Side-chain substitutions in a minibinder against Csm2

The target is the bacterial CRISPR system Cms protein Csm2.

Target sequence: MNLQRQAAGQGHRGGRPAFEPPTEEEIRRIVVEGDPLTLVQVAERVGRDLARPGDNPRSPDALATSQIRSVFGKVRELDMHVRTAAAAVRELDQETYRELQLLRPKLAYQAARATGRGVQWLKQTLDPAIQLVERDRQRFRHFVDFFEAILAYHKAYGGQ

Starting binder sequence: MTEKAAVAMAKWVAELLLSAEERGDSPEEFLETLRENFDDEDLAWQASNGRLLVRLMRDYIREKEAQQ

Co-folded model of the target and the binder:
Amino acid sequence: MNLQRQAAGQGHRGGRPAFEPPTEEEIRRIVVEGDPLTLVQVAERVGRDLARPGDNPRSPDALATSQIRSVFGKVRELDMHVRTAAAAVRELDQETYRELQLLRPKLAYQAARATGRGVQWLKQTLDPAIQLVERDRQRFRHFVDFFEAILAYHKAYGGQ
Amino acid sequence: MTEKAAVAMAKWVAELLLSAEERGDSPEEFLETLRENFDDEDLAWQASNGRLLVRLMRDYIREKEAQQ
Repeated sequence: MNLQRQAAGQGHRGGRPAFEPPTEEEIRRIVVEGDPLTLVQVAERVGRDLARPGDNPRSPDALATSQIRSVFGKVRELDMHVRTAAAAVRELDQETYRELQLLRPKLAYQAARATGRGVQWLKQTLDPAIQLVERDRQRFRHFVDFFEAILAYHKAYGGQ
Repeated sequence: MTEKAAVAMAKWVAELLLSAEERGDSPEEFLETLRENFDDEDLAWQASNGRLLVRLMRDYIREKEAQQ
């Protein structure tokens, strides 16, 4: 719930929204196609906006990584597990798939209880990405790279 | 706890419960899942608001099944 909508090309002075969500096309290029340029460009934009919404590093809407530590920890745990599967395995096993899907309600809860908009914006970004992974091992790799890139850029832009 | 947070918690608990049922978890295993996923404040809220929690979980499951 917020006032914001797709921002690109809308504003005049100060018209750019505090957070510019990835488009469906951008997410598909990242997760399904594994496009590294789109990955870097979108992760930088999202990470920057999460660290300093509206170019304000003191914004009450900025994401603090402590708010999503358990989500990131679970993603890393799943990634470690997936890396142990034989190279010929192309799909996530059922337990990994289940745990991945359970991130969505977990993130929804953390967003609903969070102060500020940062966790909700991260949820808005990750939900469609998680859905596009389906059971595909390579898409899971792309999703993990995307999430980690977002957090790396968040830190690079001064995020706490 | 806001109403939105309570609804989101109920959906998450419901999904954890459905997953545990599919896996065949024991009651003890499910209680451990709750302890792993919720902090003490959340667990205390669940213990103090059980009727609301159950109602919200039931509503969610009913909606989910209607979409199937």

All structures and changes in binding described here are computed predictions, not measurements.

The first trial is Trp12Thr/Asp42Glu, and predicted affinity is sharply down from the start. Trp12, in the binder's first helix, originally rests against target Pro105, Lys106 and Tyr109. Asp42, in its third helix, hydrogen-bonds to that tyrosine and forms a salt bridge with target Arg113. The variant cannot be placed reliably on the target. Losing the large ring could be responsible, as could lengthening the acid.

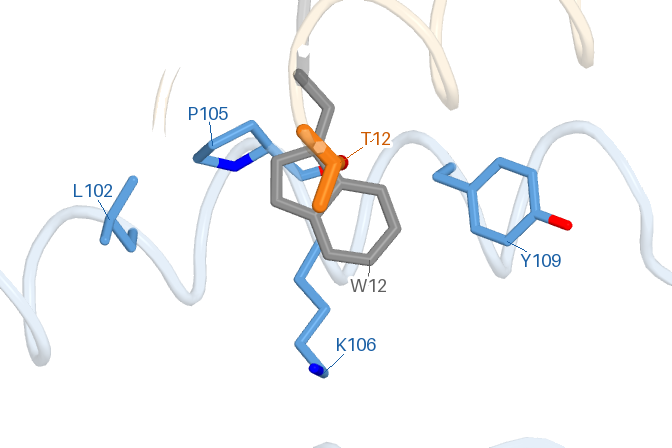
Trp12Thr near target Pro105, Lys106 and Tyr109, with the old side chain gray, the new one orange and target residues blue. Each close-up shows one of several predicted models, with close polar atoms joined by dashes; the discussion ignores those that don't recur across predictions.

With Glu15Asp in place, the binder is predicted to outperform the starting design. This first-helix residue touches target Pro105 before and after. The side chain keeps its charge and loses one methylene, and the contacts do not explain the gain. This variant becomes the current lead.

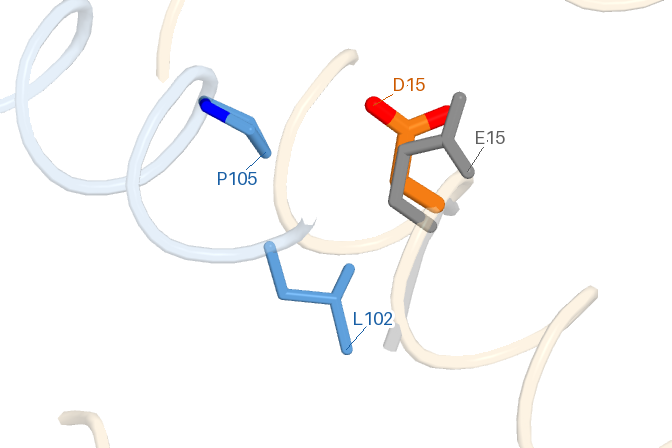
Glu15Asp beside target Leu102 and Pro105.

The Arg23Lys/Asp39Asn mutant should bind more tightly than the current lead. Binder Arg23, in the first helix, pairs with target Glu95 but puts its positive charge near target Arg98. Lys23 instead packs against Arg98, perhaps because its slimmer end is easier to accommodate. Binder loop residue 39 only grazes target Arg113 in either form. Neither substitution is tested alone, and both are carried forward.

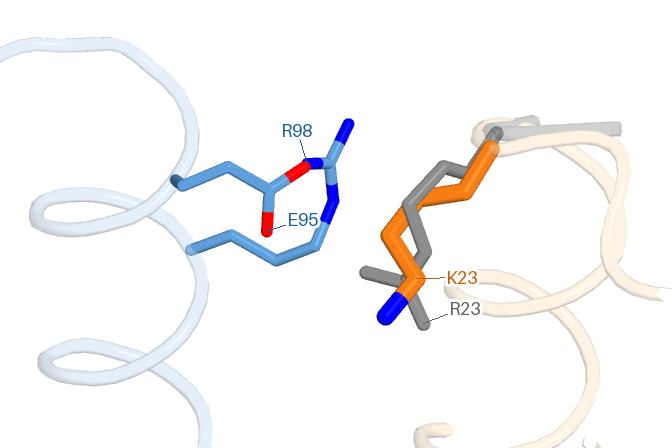
Arg23Lys with target Glu95 and Arg98.

The Met1Val/Lys23Ala variant is modelled as associating far less readily than the current lead. Met1, at the binder's N terminus, lies against target Tyr109, and binder Lys23 against target Arg98. Neither replacement keeps a steady contact, which suggests that both are too short to reach.

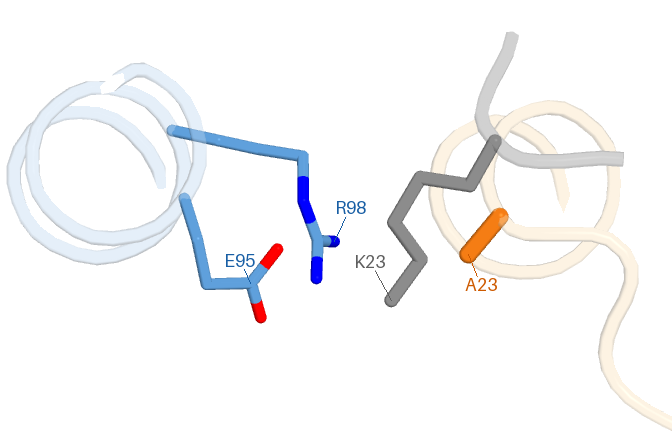
Lys23Ala with target Glu95 and Arg98.

After Ala8Trp, predicted binding deteriorates greatly. Ala8, in the binder's first helix, sits against target Tyr109. Tryptophan keeps that contact and also reaches target Ala108 and Ala112, but touching more residues need not mean a better fit. The likely problem is bulk where the helices need to approach closely.

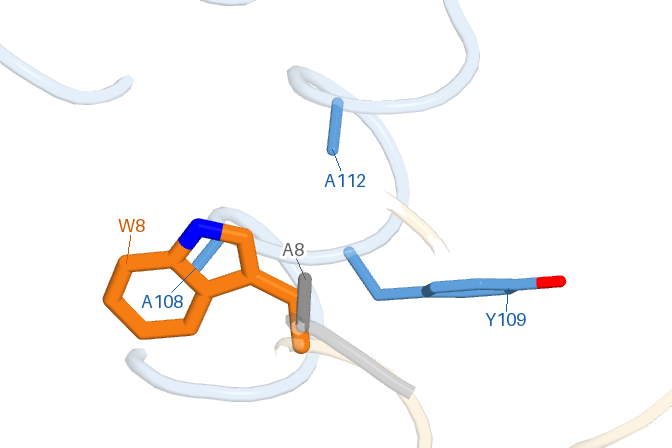
Ala8Trp against target Ala108, Tyr109 and Ala112.

Ala8Ile/Glu22His is expected to leave the binder much less able to bind than the current lead. No dependable bound structure emerges. Isoleucine may crowd target Tyr109 where alanine fits, while a mostly neutral histidine would be a poor substitute for first-helix Glu22 in its salt bridge with target Arg98.

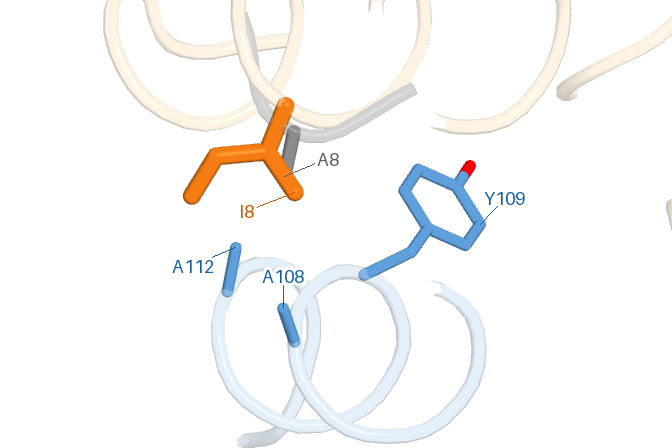
Ala8Ile near target Ala108, Tyr109 and Ala112.

For Ala5Glu/Trp12Lys, computed affinity is far down. In the current lead, binder Ala5 nestles against target Ala112 and Arg113, and Trp12, further along the same helix, covers target Pro105, Lys106 and Tyr109. The variant's placement is uncertain, but putting charges at two nonpolar packing positions probably carries a cost in shedding their water.

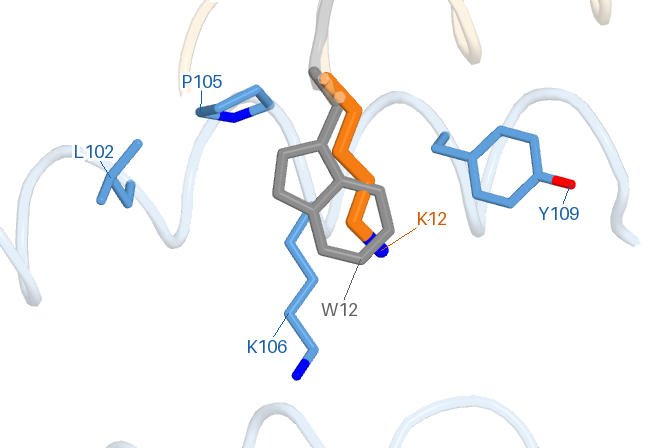
Trp12Lys laid onto the earlier design's pose, near target Pro105, Lys106 and Tyr109.

With Val13Ala/Lys23Arg, the binder is predicted to fall far short of the current lead. Arginine trades lysine's packing for a close approach to the like charge of target Arg98. Binder Trp12 gains contact with target Leu102, but binder Leu16 loses it, Met1 leaves target Tyr109, and Ser19 loses its hydrogen bond to target Arg98. First-helix position 13 has no steady target contact either way, so any effect there may act through the binder's own fold.

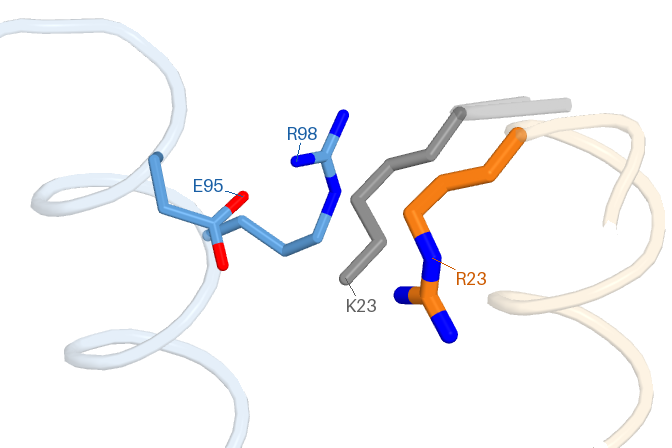
Lys23Arg with target Glu95 and Arg98.

The Ala8Ile/Phe38Met mutant should bind much more weakly than the current lead. Isoleucine adds a contact with target Ala108, while methionine in the binder's loop fails to keep the phenyl ring's contact with target Tyr109. Binder Lys4, Ala5 and Asp15 also lose touch with target Ala112, Arg113 and Pro105, respectively. That would fit a bulkier residue 8 shifting the first helix, though the missing ring may matter too.

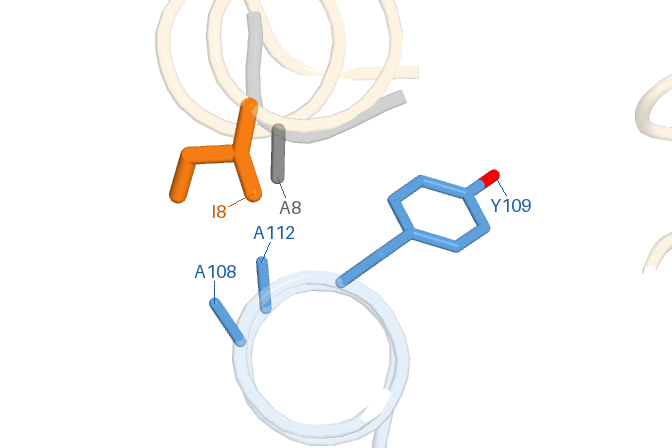
Ala8Ile beside target Ala108, Tyr109 and Ala112.

The Ala8Lys/Glu41Ile variant is predicted to associate far less readily than the current lead, and has no well-defined bound position. Binder Glu41, in the third helix, only brushes target Arg113. Suspicion therefore falls more on the long, charged lysine replacing the methyl group that meets target Tyr109, although this pair cannot settle the matter.

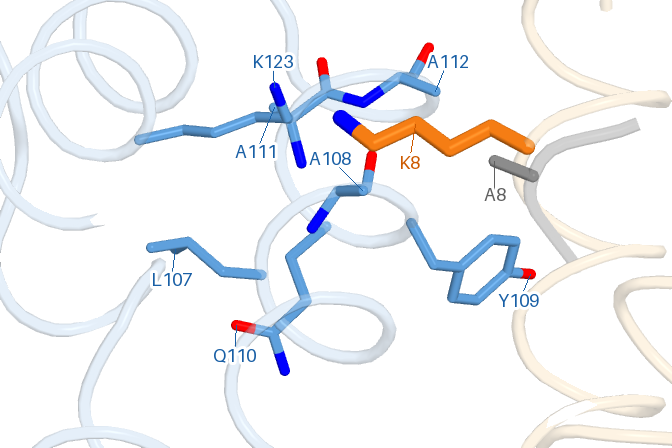
Ala8Lys laid onto the earlier design's pose, with target residues including Ala108, Tyr109 and Ala112.

After Ala5Gln, modelled binding worsens. Glutamine retains alanine's packing with target Ala112 and Arg113 and adds a hydrogen bond to the Ala112 backbone. However, binder Met1 comes away from target Tyr109, and binder Lys4 from target Ala112. The new bond apparently does not repay the disturbance to its neighbors.

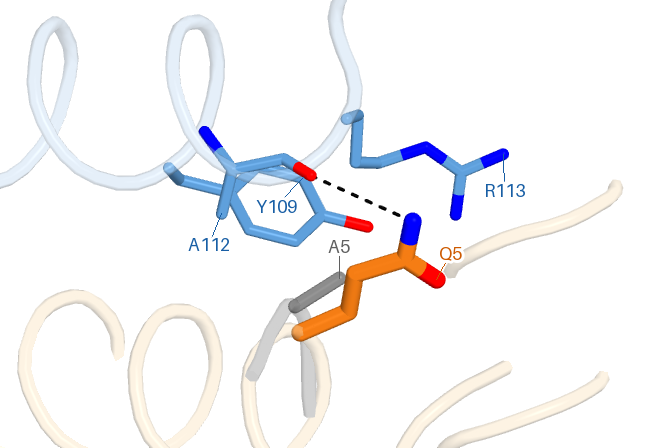
Ala5Gln with target Tyr109, Ala112 and Arg113.

Ala5Lys/Asp42Tyr is expected to leave the binder far less able to engage the target, and no trustworthy complex is predicted. Lysine would bring a positive charge to the site where alanine touches target Arg113. Tyrosine removes the binder carboxylate that pairs with that arginine and hydrogen-bonds to target Tyr109. Both substitutions plausibly make the charge match worse.

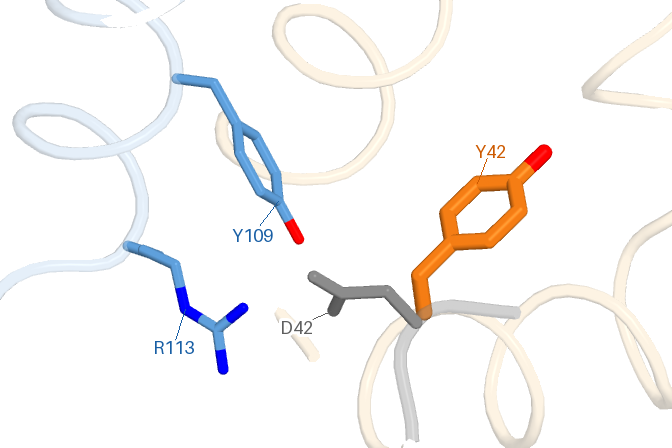
Asp42Tyr laid onto the earlier design's pose, beside target Tyr109 and Arg113.

For Trp12Phe/Asp15Glu, predicted affinity is up on the current lead. Phenylalanine meets target Pro105, Lys106 and Tyr109 just as tryptophan does, and binder residue 15 still touches Pro105. Since glutamate was the less favored acid earlier, a neater fit of the smaller ring is a reasonable guess, but it is not isolated here. Both are kept, so the current lead now carries Phe12, Lys23 and Asn39, with Glu15 restored.

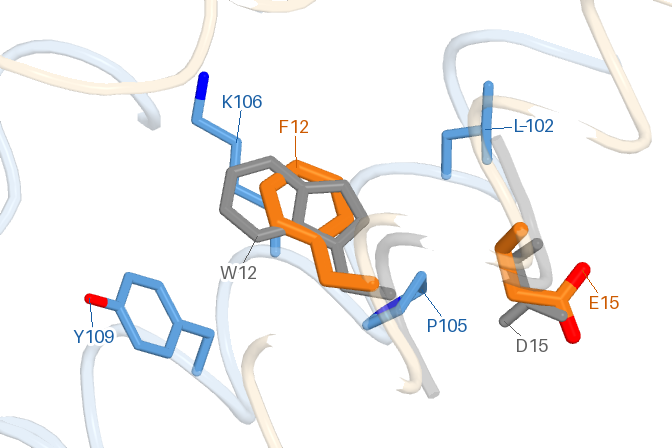
Trp12Phe/Asp15Glu with target Leu102, Pro105, Lys106 and Tyr109.

With Lys23Phe in place, the binder is predicted to underperform by a wide margin. In the current lead, Lys23 forms a salt bridge with target Glu95 as well as lying against target Arg98. The variant cannot be positioned with confidence. A rigid, uncharged ring cannot supply that bridge and probably suits this charged patch poorly.

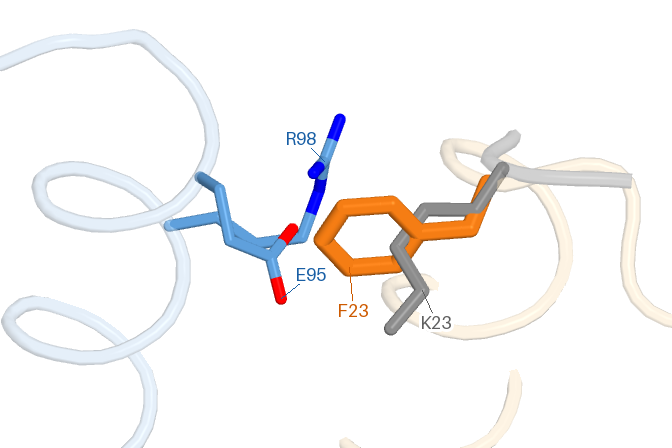
Lys23Phe laid onto the earlier design's pose, near target Glu95 and Arg98.

The Met9Arg/Glu22Asn mutant should bind far less tightly than the current lead. In the first helix, arginine keeps methionine's packing against target Tyr109 and adds a hydrogen bond to it, but binder Met1 and Asp42 stop packing on that ring. Asn22 gives up the salt bridge to target Arg98, and binder Lys23 now has its charge close to that arginine. Disturbed packing and poorer charge balance could both contribute.

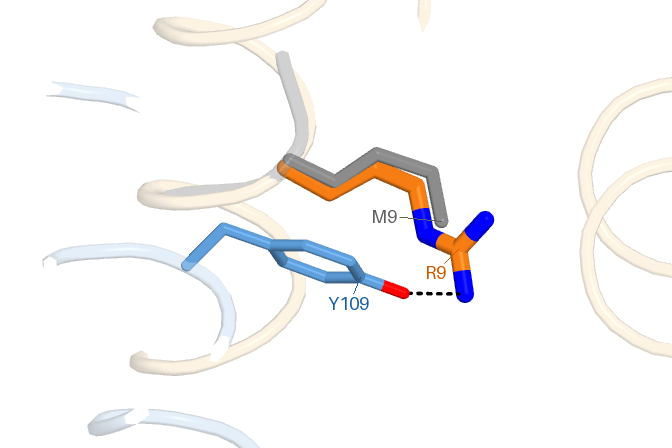
Met9Arg beside target Tyr109.

The Ser19Trp/Asp42Asn variant is computed to associate much less readily than the current lead, with no reliable bound arrangement. Ser19, in the binder's first helix, touches and hydrogen-bonds to target Arg98, where tryptophan is probably too large. Asparagine roughly preserves the shape of binder Asp42 but lacks the charge for its salt bridge with target Arg113.

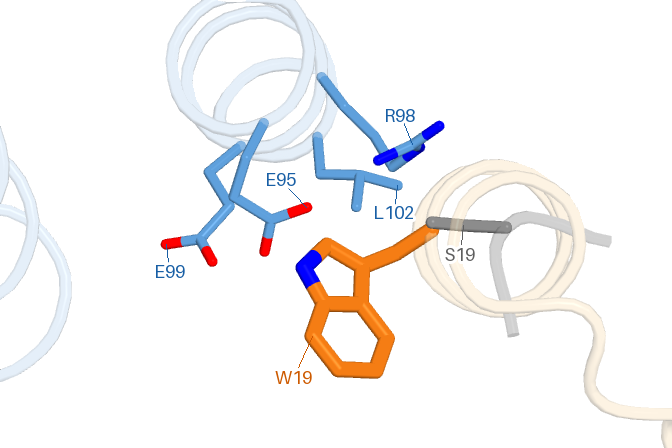
Ser19Trp laid onto the earlier design's pose, near target Glu95, Arg98, Glu99 and Leu102.

After Glu41Tyr, predicted binding remains comparable. Either side chain makes only glancing contact with target Arg113, so this position seems peripheral enough to absorb a change in both size and charge. The current lead keeps Glu41.

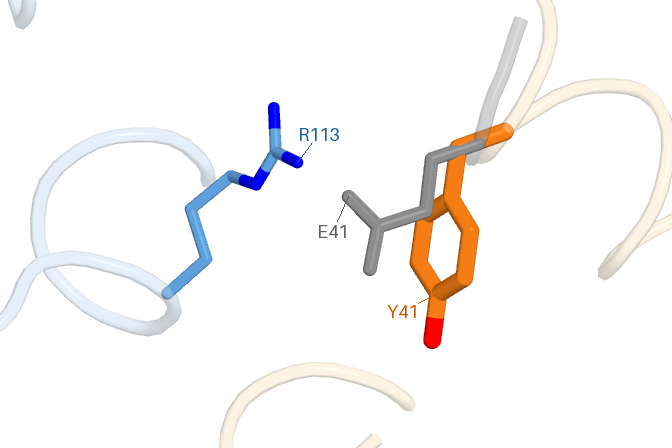
Glu41Tyr beside target Arg113.

Phe12Trp/Lys23Arg is expected to leave the binder much less able to bind than the current lead. Tryptophan touches the same target residues as phenylalanine. Arginine keeps the salt bridge with target Glu95 but not the packing against Arg98, and binder Leu16 loses target Leu102. The larger side chains may seat the first helix less well, though their effects cannot be separated.

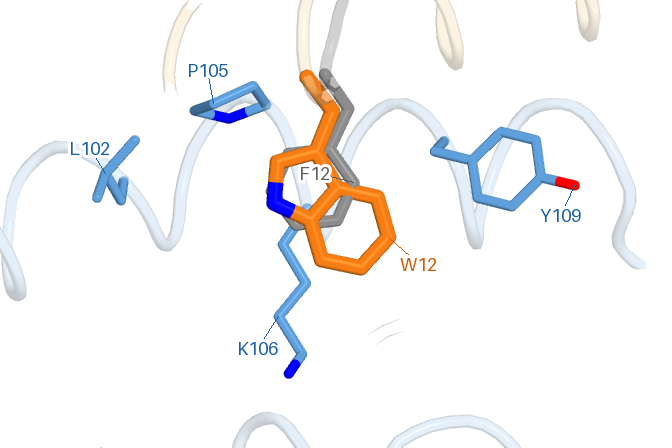
Phe12Trp with target Leu102, Pro105, Lys106 and Tyr109.

For Ser19Leu, predicted affinity is steeply down. Leucine contacts target Arg98 and Leu102 but cannot make serine's hydrogen bond to the arginine. Binder Glu15 picks up target Leu102, while binder Met1, Ala5 and Lys23 lose their packing with target Tyr109, Arg113 and Arg98, respectively. A small polar group seems worth more here than extra hydrophobic surface.

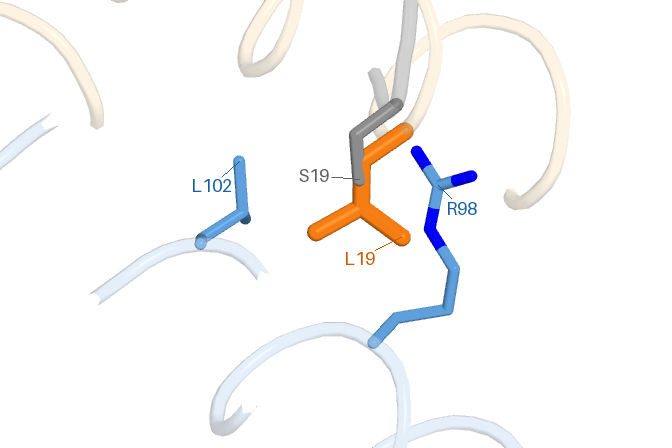
Ser19Leu with target Arg98 and Leu102.

The best design overall is Trp12Phe/Arg23Lys/Asp39Asn, which is predicted to bind far better than the start and has a confidently modelled interface.

Final binder sequence: MTEKAAVAMAKFVAELLLSAEEKGDSPEEFLETLRENFNDEDLAWQASNGRLLVRLMRDYIREKEAQQ

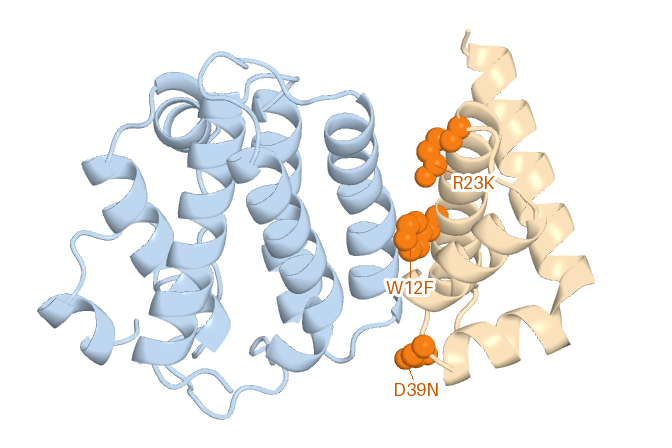
The whole final complex, with the target pale blue, the binder pale orange and the side chains that differ from the start as orange spheres.

The predictions favor a binder whose first helix fits closely along the target from Glu95 to Arg113. Target Tyr109 is the hub, surrounded by binder Met1, Ala8, Met9, Phe12, Phe38 and Asp42. Binder position 12 appears to need an aromatic ring, with phenylalanine in the best design, and positions 5 and 8 do best as alanine. Aspartate is favored at 42, where it engages both target Tyr109 and Arg113. Binder Lys4 and Leu16 add packing against target Ala112 and Leu102, and binder Asn37 hydrogen-bonds to target Lys106, although these were not varied.

Around target Arg98, the favored binder residues are polar: a small hydrogen-bonding serine at 19, a glutamate at 22 for the salt bridge, and a lysine at 23 that also reaches target Glu95. The peripheral position 41 tolerates tyrosine. The predictions argue against enlarging binder residues 5, 8 or 19, against replacing Lys23, and, on the evidence of paired substitutions only, against removing the rings at 12 and 38 or the charges at 22 and 42. An added contact or hydrogen bond is not favored when it costs packing elsewhere along the helix.